Scientist: The surface this binder covers is a stretch of beta strands and flanking loops on an IS200/IS605 family transposase from Bacillota. The binder is a 66-residue helical minibinder.

The target sequence is: MEKEILNINKNQLSYGRGYVYSLQYHLVWCTKYRKKVLKDGIDLECKKMLQDLAEEYQFQILAMEVMPDHIHMLVDCRPQFYISDMIKIMKGNLARQMFLVHPELKKELWGGHLWNPSYCAVTVSDRSREQVSAYIEGQKEKEKRKL

The starting binder is: MTEEEQDKKEALDTMLIALEYARMGGMSKARLRRVARSMAEQAKGLAQSEEEYEEFVRKLEEIIEQ

The two are predicted to dock like this:
Amino acid sequence: MEKEILNINKNQLSYGRGYVYSLQYHLVWCTKYRKKVLKDGIDLECKKMLQDLAEEYQFQILAMEVMPDHIHMLVDCRPQFYISDMIKIMKGNLARQMFLVHPELKKELWGGHLWNPSYCAVTVSDRSREQVSAYIEGQKEKEKRKL
Amino acid sequence: MTEEEQDKKEALDTMLIALEYARMGGMSKARLRRVARSMAEQAKGLAQSEEEYEEFVRKLEEIIEQ
Repeated sequence: MEKEILNINKNQLSYGRGYVYSLQYHLVWCTKYRKKVLKDGIDLECKKMLQDLAEEYQFQILAMEVMPDHIHMLVDCRPQFYISDMIKIMKGNLARQMFLVHPELKKELWGGHLWNPSYCAVTVSDRSREQVSAYIEGQKEKEKRKL
Repeated sequence: MTEEEQDKKEALDTMLIALEYARMGGMSKARLRRVARSMAEQAKGLAQSEEEYEEFVRKLEEIIEQ
């Protein structure tokens, strides 16, 4: 089988000053206690705020759904952002605004936490780590034999 | 259930939700198994009993085989 290092679709590349990147993640996080509070307009407010935050912090939301008890996003973020920092910013801004505008949420979310503290991030990749590692290691062995 | 124990349970739920989205988004079964293997390893520090861990792994497998 002929070795392919990376299968990068150039139409999916993102560009910044002095760099090109494709750093895509599926992100999921849940409401505290899995409370089904992101509905009846609150879900649309969350979407709007997340779109505004993406513009402010210069990352792209490629897909997003706000479900009653969780948020799912596909994002493309710059190399300068740590994923944990980005999620902290999104969670914190949403929680502050949602409790401010919808104080009745405190009746279901006692303790003042909108979100469970965890999240899940899954990278988008076309190649297995094993395939890439084998190629990289084989390159070095081939060079030694030629010498 | 303590708040920490509840948080850990919800972290397991979050992993299951994420794997389902990856499946629905077209991730191959081979890649889903690699992601699930990583999730199962992390779940060892989150699950509060062998029974909870085994149920979590069973749910991962159910998602993959859909």

Colleague: The binder's first helix lies across those strands and loops, with a little contact from its second. All the structures and binding changes here are computational predictions, not observations.

Scientist: Take the starting binder as the parent, the best design so far. Its Ala11 grazes target Asn116 and Ser118, and its Asp13 forms a salt bridge with target Arg34. Tell me what A11V with D13S does to affinity.

Colleague: Lowers it sharply, by prediction. The variant has no reliable bound arrangement. Valine may crowd the loop and serine gives up a charge pair, but their effects can't be separated.

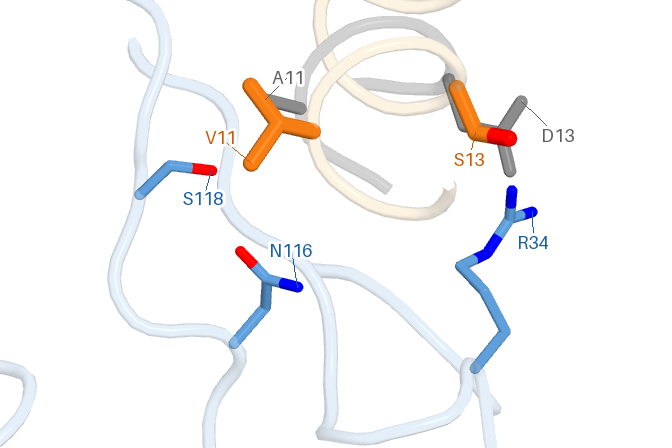
A11V and D13S beside target Arg34, Asn116 and Ser118, with old side chains gray, new ones orange and target residues blue. Throughout, dashed lines are the polar contacts of just the one model drawn; the description keeps to bonds found in a majority of the models.

Scientist: Binder Gln6 rests against target Tyr33. Does Q6L compromise binding?

Colleague: No, it roughly matches the parent in predicted binding, and Gln6 stays. Leucine meets the same ring, which apparently accepts either side chain. A salt bridge also appears between binder Arg34 and target Glu130, without evident benefit.

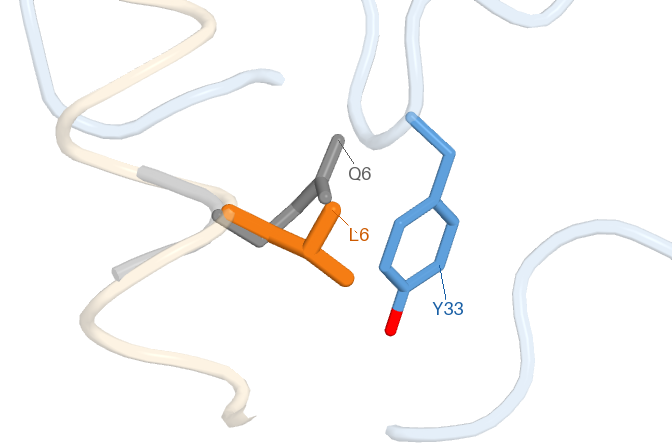
Q6L beside target Tyr33.

Scientist: Binder Glu10 lies against target Tyr33 and Asn116, hydrogen bonding to the tyrosine's backbone and to the asparagine. How should the E10G variant rank?

Colleague: Above the parent in predicted binding, so E10G carries forward. Glycine only brushes target Asn116 and Ser118, while binder Asp13 now packs against target Arg34. Perhaps removing a long, charged side chain lets the helix settle, outweighing the lost hydrogen bonds.

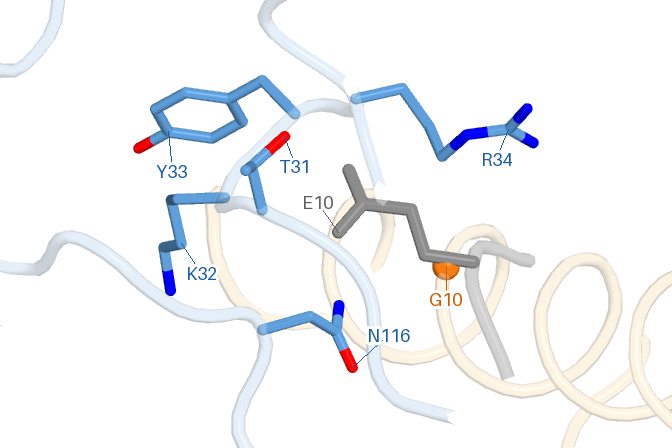
E10G with target Lys32, Tyr33, Arg34 and Asn116.

Scientist: Which way does affinity move with A11L, at the binder alanine that skims target Asn116 and Ser118?

Colleague: Steeply downward in the prediction, leaving no trustworthy placement. Alanine's light contact probably reflects a narrow gap with no room for leucine.

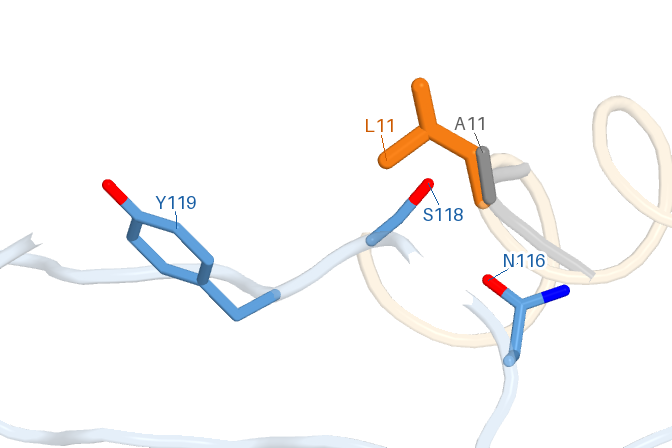
A11L near target Asn116, Ser118 and Tyr119.

Scientist: Binder Asp7 pairs with target Lys32, makes a backbone hydrogen bond with Asn116 and touches Pro117. Binder Thr14 sits on target Val28, Tyr119 and Cys120. What does D7S with T14L do to affinity?

Colleague: It is predicted to lower it greatly, and no convincing complex forms. Losing the aspartate's charge is a plausible cause, though leucine may contribute.

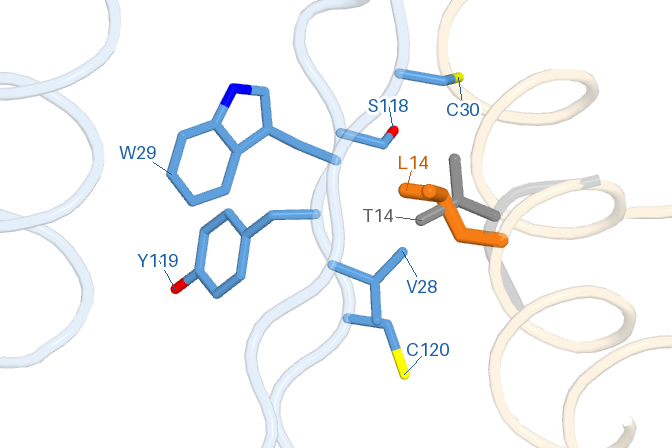
T14L among target Val28, Trp29, Cys30, Ser118, Tyr119 and Cys120.

Scientist: Binder Glu3 packs against target Lys32 and forms a salt bridge with it, while binder Ala11 lies by target Asn116 and Ser118. Does E3L with A11D compromise binding?

Colleague: Yes, severely, as modelled, and the binder's position becomes uncertain. One substitution removes a salt bridge and the other puts charge into a seemingly tight space. Either could be responsible.

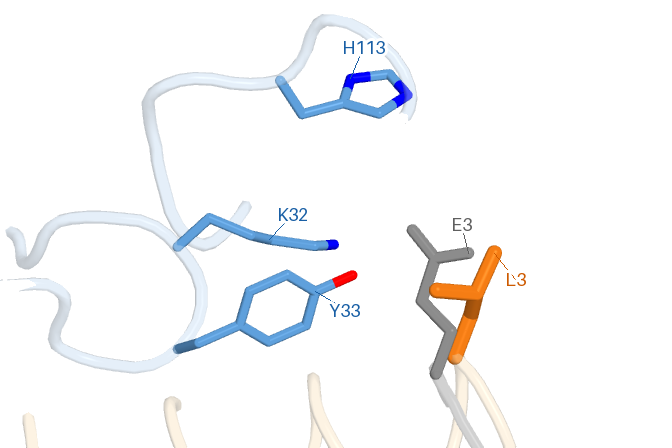
E3L near target Lys32, Tyr33 and His113.

Scientist: D7W replaces the binder aspartate that meets target Lys32, Asn116 and Pro117. Where does that variant rank?

Colleague: Far below the parent in computed binding, with no dependable pose. Tryptophan cannot form the salt bridge and is probably too bulky against this loop.

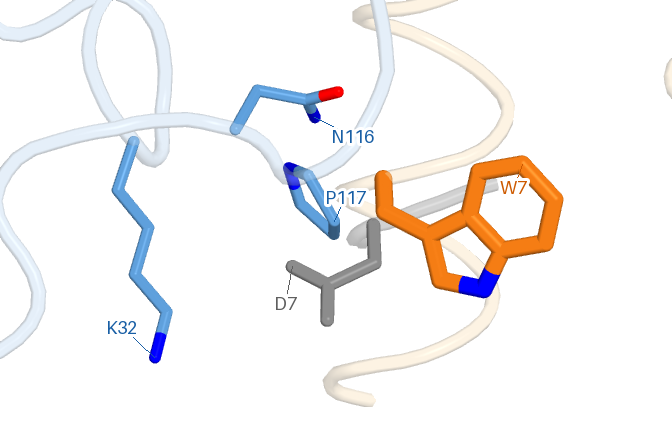
D7W with target Lys32, Asn116 and Pro117.

Scientist: Binder Asp13 has both packing and a salt bridge with target Arg34. Which direction does affinity take with D13N?

Colleague: Downward, by prediction. Asparagine keeps the packing but loses the salt bridge. Since the two side chains are nearly the same size, the negative charge is likely what matters.

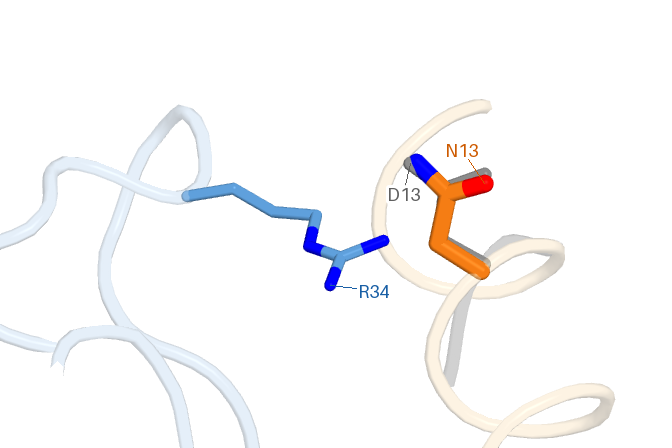
D13N beside target Arg34.

Scientist: Binder Glu3 pairs with target Lys32, and Arg31, on the binder's second helix, hydrogen bonds to target Thr123, including its backbone. Tell me what E3Q with R31M does to affinity.

Colleague: Predicted affinity drops a long way, and no bound geometry is credible. The pair removes charged side chains from separate parts of the interface, so the cost could lie at either or both.

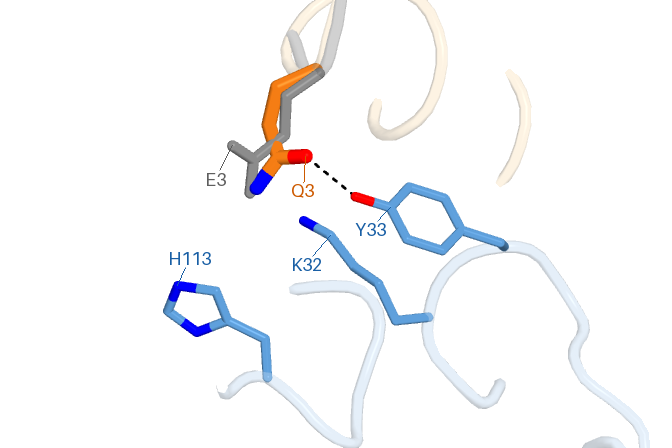
E3Q near target Lys32, Tyr33 and His113.

Scientist: Binder Ala22 and Gly25 make no consistent contact with the target. Does A22V with G25A compromise binding?

Colleague: No, it's a predicted improvement, and both join the parent. Val22 reaches target His26 and Val122, while Ala25 just grazes that histidine. Valine may extend the nonpolar packing, and alanine generally steadies a helix better than glycine, but neither can be credited alone.

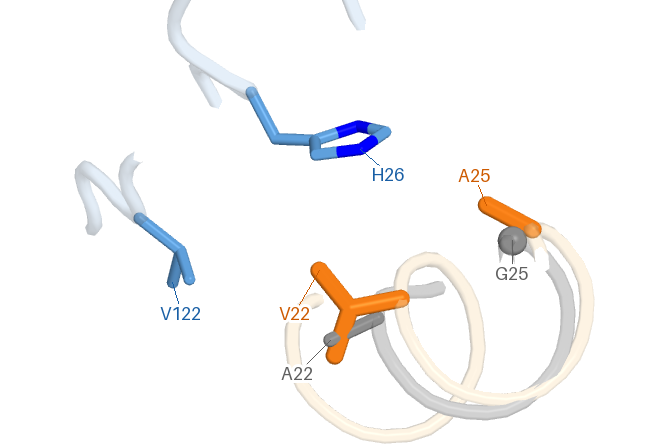
A22V and G25A with target His26 and Val122.

Scientist: With binder Val22 now against target His26 and Val122, how should the V22N variant rank?

Colleague: Below the parent in modelled binding. Asparagine hydrogen bonds to target His26 and still touches Val122, and binder Arg31 gains a hydrogen bond to the backbone of target Thr123. Those bonds may not repay the cost of stripping water from an amide where valine fits.

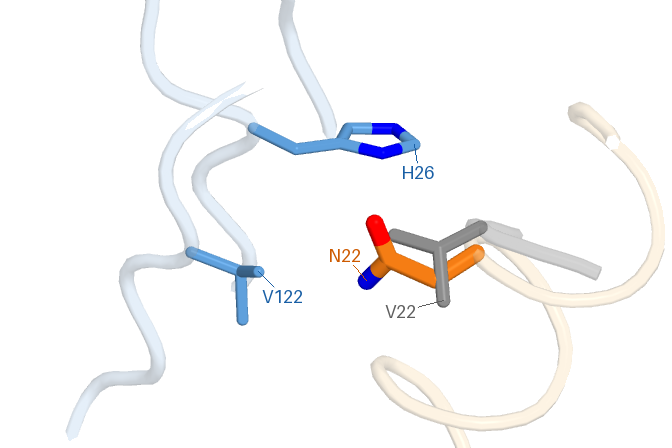
V22N beside target His26 and Val122.

Scientist: E3W replaces the binder glutamate paired with target Lys32. Which way does affinity move?

Colleague: Downward, as computed. Tryptophan leans on target Tyr33 instead, and that aromatic contact seems a poor exchange for the salt bridge.

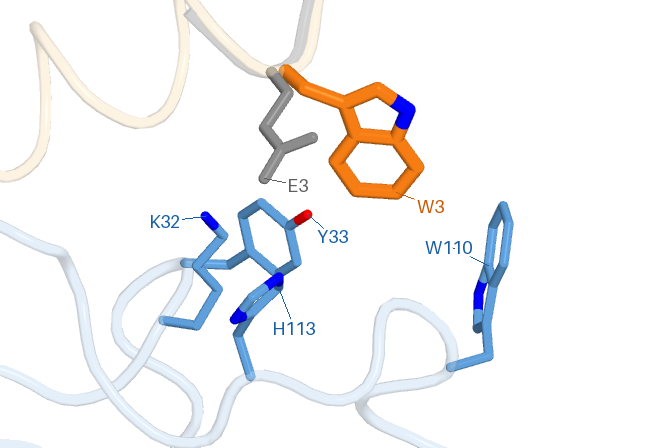
E3W with target Lys32, Tyr33, Trp110 and His113.

Scientist: Binder Gly10 skims target Asn116 and Ser118, and binder Val22 covers target His26 and Val122. What does G10S with V22N do to affinity?

Colleague: Lowers it greatly, in the prediction. Serine presses on target Asn116. Asparagine touches both of valine's partners and hydrogen bonds to the histidine, and binder Arg31 again bonds to the backbone of target Thr123. The loss exceeds that of V22N alone, suggesting that even serine is unwelcome at position 10.

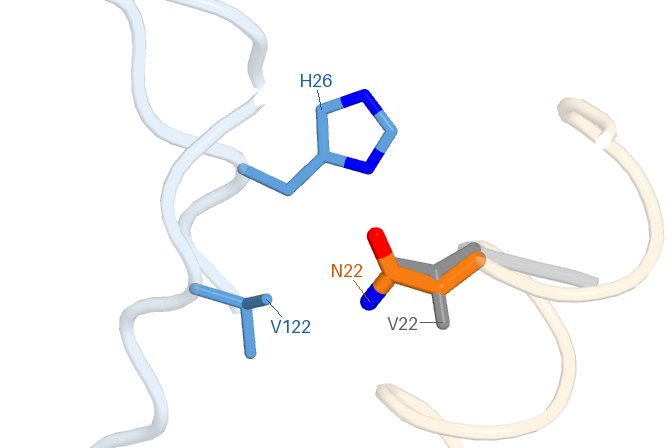
V22N with target His26 and Val122.

Scientist: Binder Glu3 and Asp13 pair with target Lys32 and Arg34, respectively. Does E3F with D13L compromise binding?

Colleague: Yes, predicted binding suffers badly, and the variant finds no clear seat. Neither hydrophobic replacement can form a salt bridge, which fits the losses from changing each acid separately.

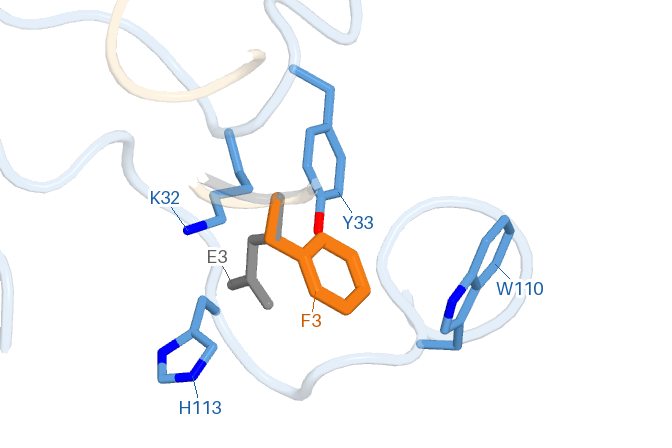
E3F near target Lys32, Tyr33, Trp110 and His113.

Scientist: Binder Thr14 contacts target Val28, Tyr119 and Cys120. How does T14L rank on its own?

Colleague: Below the parent for expected binding. Leucine keeps those partners and adds target Trp29, Cys30 and Ser118, while binder Met15 settles on target Cys120. But packing is lost between binder Asp13 and target Arg34, and between binder Ile17 and target Val28. Leucine's forked end may fit only by displacing its neighbours.

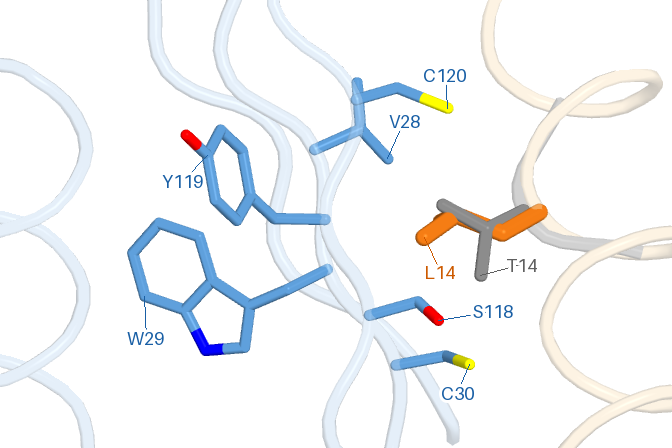
T14L among target Val28, Trp29, Cys30, Ser118, Tyr119 and Cys120.

Scientist: Binder Asp7 engages target Lys32, Asn116 and Pro117. Binder Tyr21 lies against target His70 and His72, hydrogen bonding to the former. Where does affinity go with D7F and Y21N?

Colleague: Far downward, by prediction, with no reliable complex to inspect. Phenylalanine may fail as tryptophan does at position 7, so the cost of losing the tyrosine remains unknown.

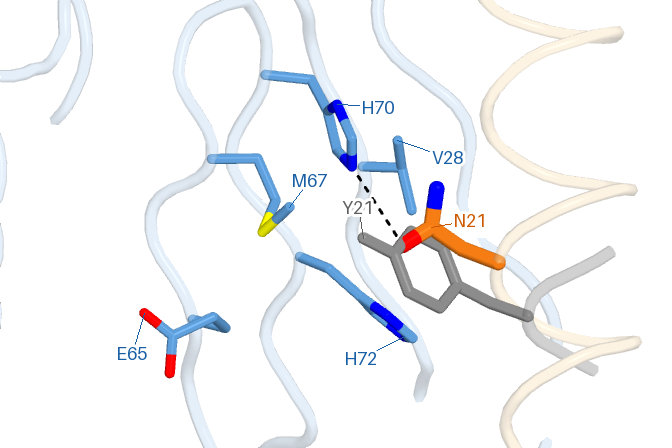
Y21N near target Val28, Glu65, Met67, His70 and His72.

Scientist: Binder Met24 has no lasting contact with the target. Tell me what M24K does to affinity.

Colleague: Raises it, as modelled, and M24K is kept. Lysine makes no lasting contact either, so the contacts don't explain the gain.

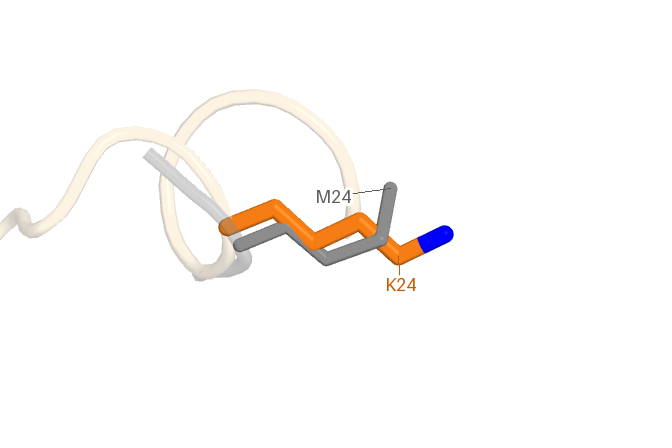
M24K on the binder, with no target residue close enough to draw.

Scientist: Binder Thr14 still sits on target Val28, Tyr119 and Cys120, and binder Met15 brushes that cysteine. Does T14M with M15K compromise binding?

Colleague: No, it's a large predicted improvement, and both carry forward. Met14 spreads over target Val28, Trp29, Cys30, Asn116, Ser118 and Tyr119, while Lys15 only grazes target Cys120. Binder Arg31 loses a hydrogen bond to target Thr123, and binder Arg34 loses its salt bridge with target Glu130. Flexible, unbranched methionine may fill this space without the disruption leucine causes, although Lys15 could share the credit.

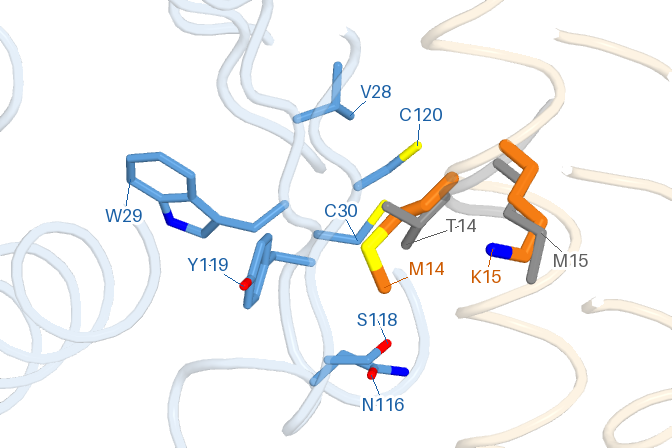
T14M and M15K with target Val28, Trp29, Cys30, Asn116, Ser118, Tyr119 and Cys120.

Scientist: Binder Ile17 rests on target Val28 and His70, and binder Asp7 still meets target Lys32, Asn116 and Pro117. How should D7W with I17Y rank?

Colleague: Far below the parent in predicted binding, without a convincing pose. D7W is already very damaging alone, so this says little about tyrosine at position 17.

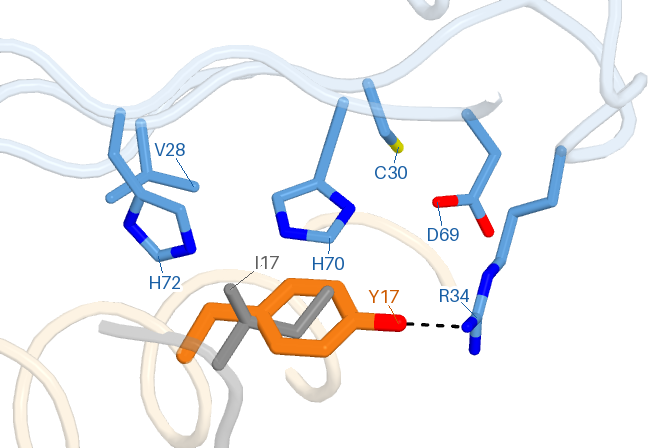
I17Y near target Val28, Cys30, Arg34, Asp69, His70 and His72.

Scientist: Which design comes out best overall?

Colleague: The one carrying E10G, T14M, M15K, A22V, M24K and G25A. It is predicted to bind far better than the start, with a confidently modelled interface.

Its sequence is: MTEEEQDKKGALDMKLIALEYVRKAGMSKARLRRVARSMAEQAKGLAQSEEEYEEFVRKLEEIIEQ

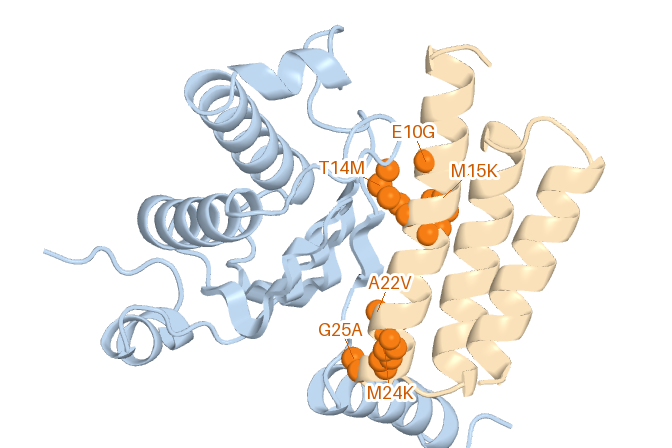
The whole final complex, with the target pale blue, the binder pale orange and side chains that differ from the start as orange spheres.

Scientist: So what does this target want from a binder?

Colleague: At the loops, the predictions favor acidic side chains at binder positions 3 and 7, facing target Lys32, and at 13, facing target Arg34. Beside target Asn116 and Ser118 they favor very small binder residues, glycine at 10 and alanine at 11. Binder position 6 accepts glutamine or leucine.

Over the strands, they favor well-fitted nonpolar side chains: binder Met14 against target Val28, Trp29, Cys30 and Tyr119, and binder Val22 against target His26 and Val122. Those gains come together with binder Lys15 and Ala25, respectively, and binder Lys24 helps without steady contact. Binder Ile17, Ala18, Tyr21 and Val35 complete the modelled interface, though no variant isolates their contributions.

The predictions argue against neutralizing the three acids, enlarging binder positions 10 or 11, or placing leucine at 14 or asparagine at 22. Extra contacts appear to help only when they suit the local chemistry and leave room for the neighbouring side chains.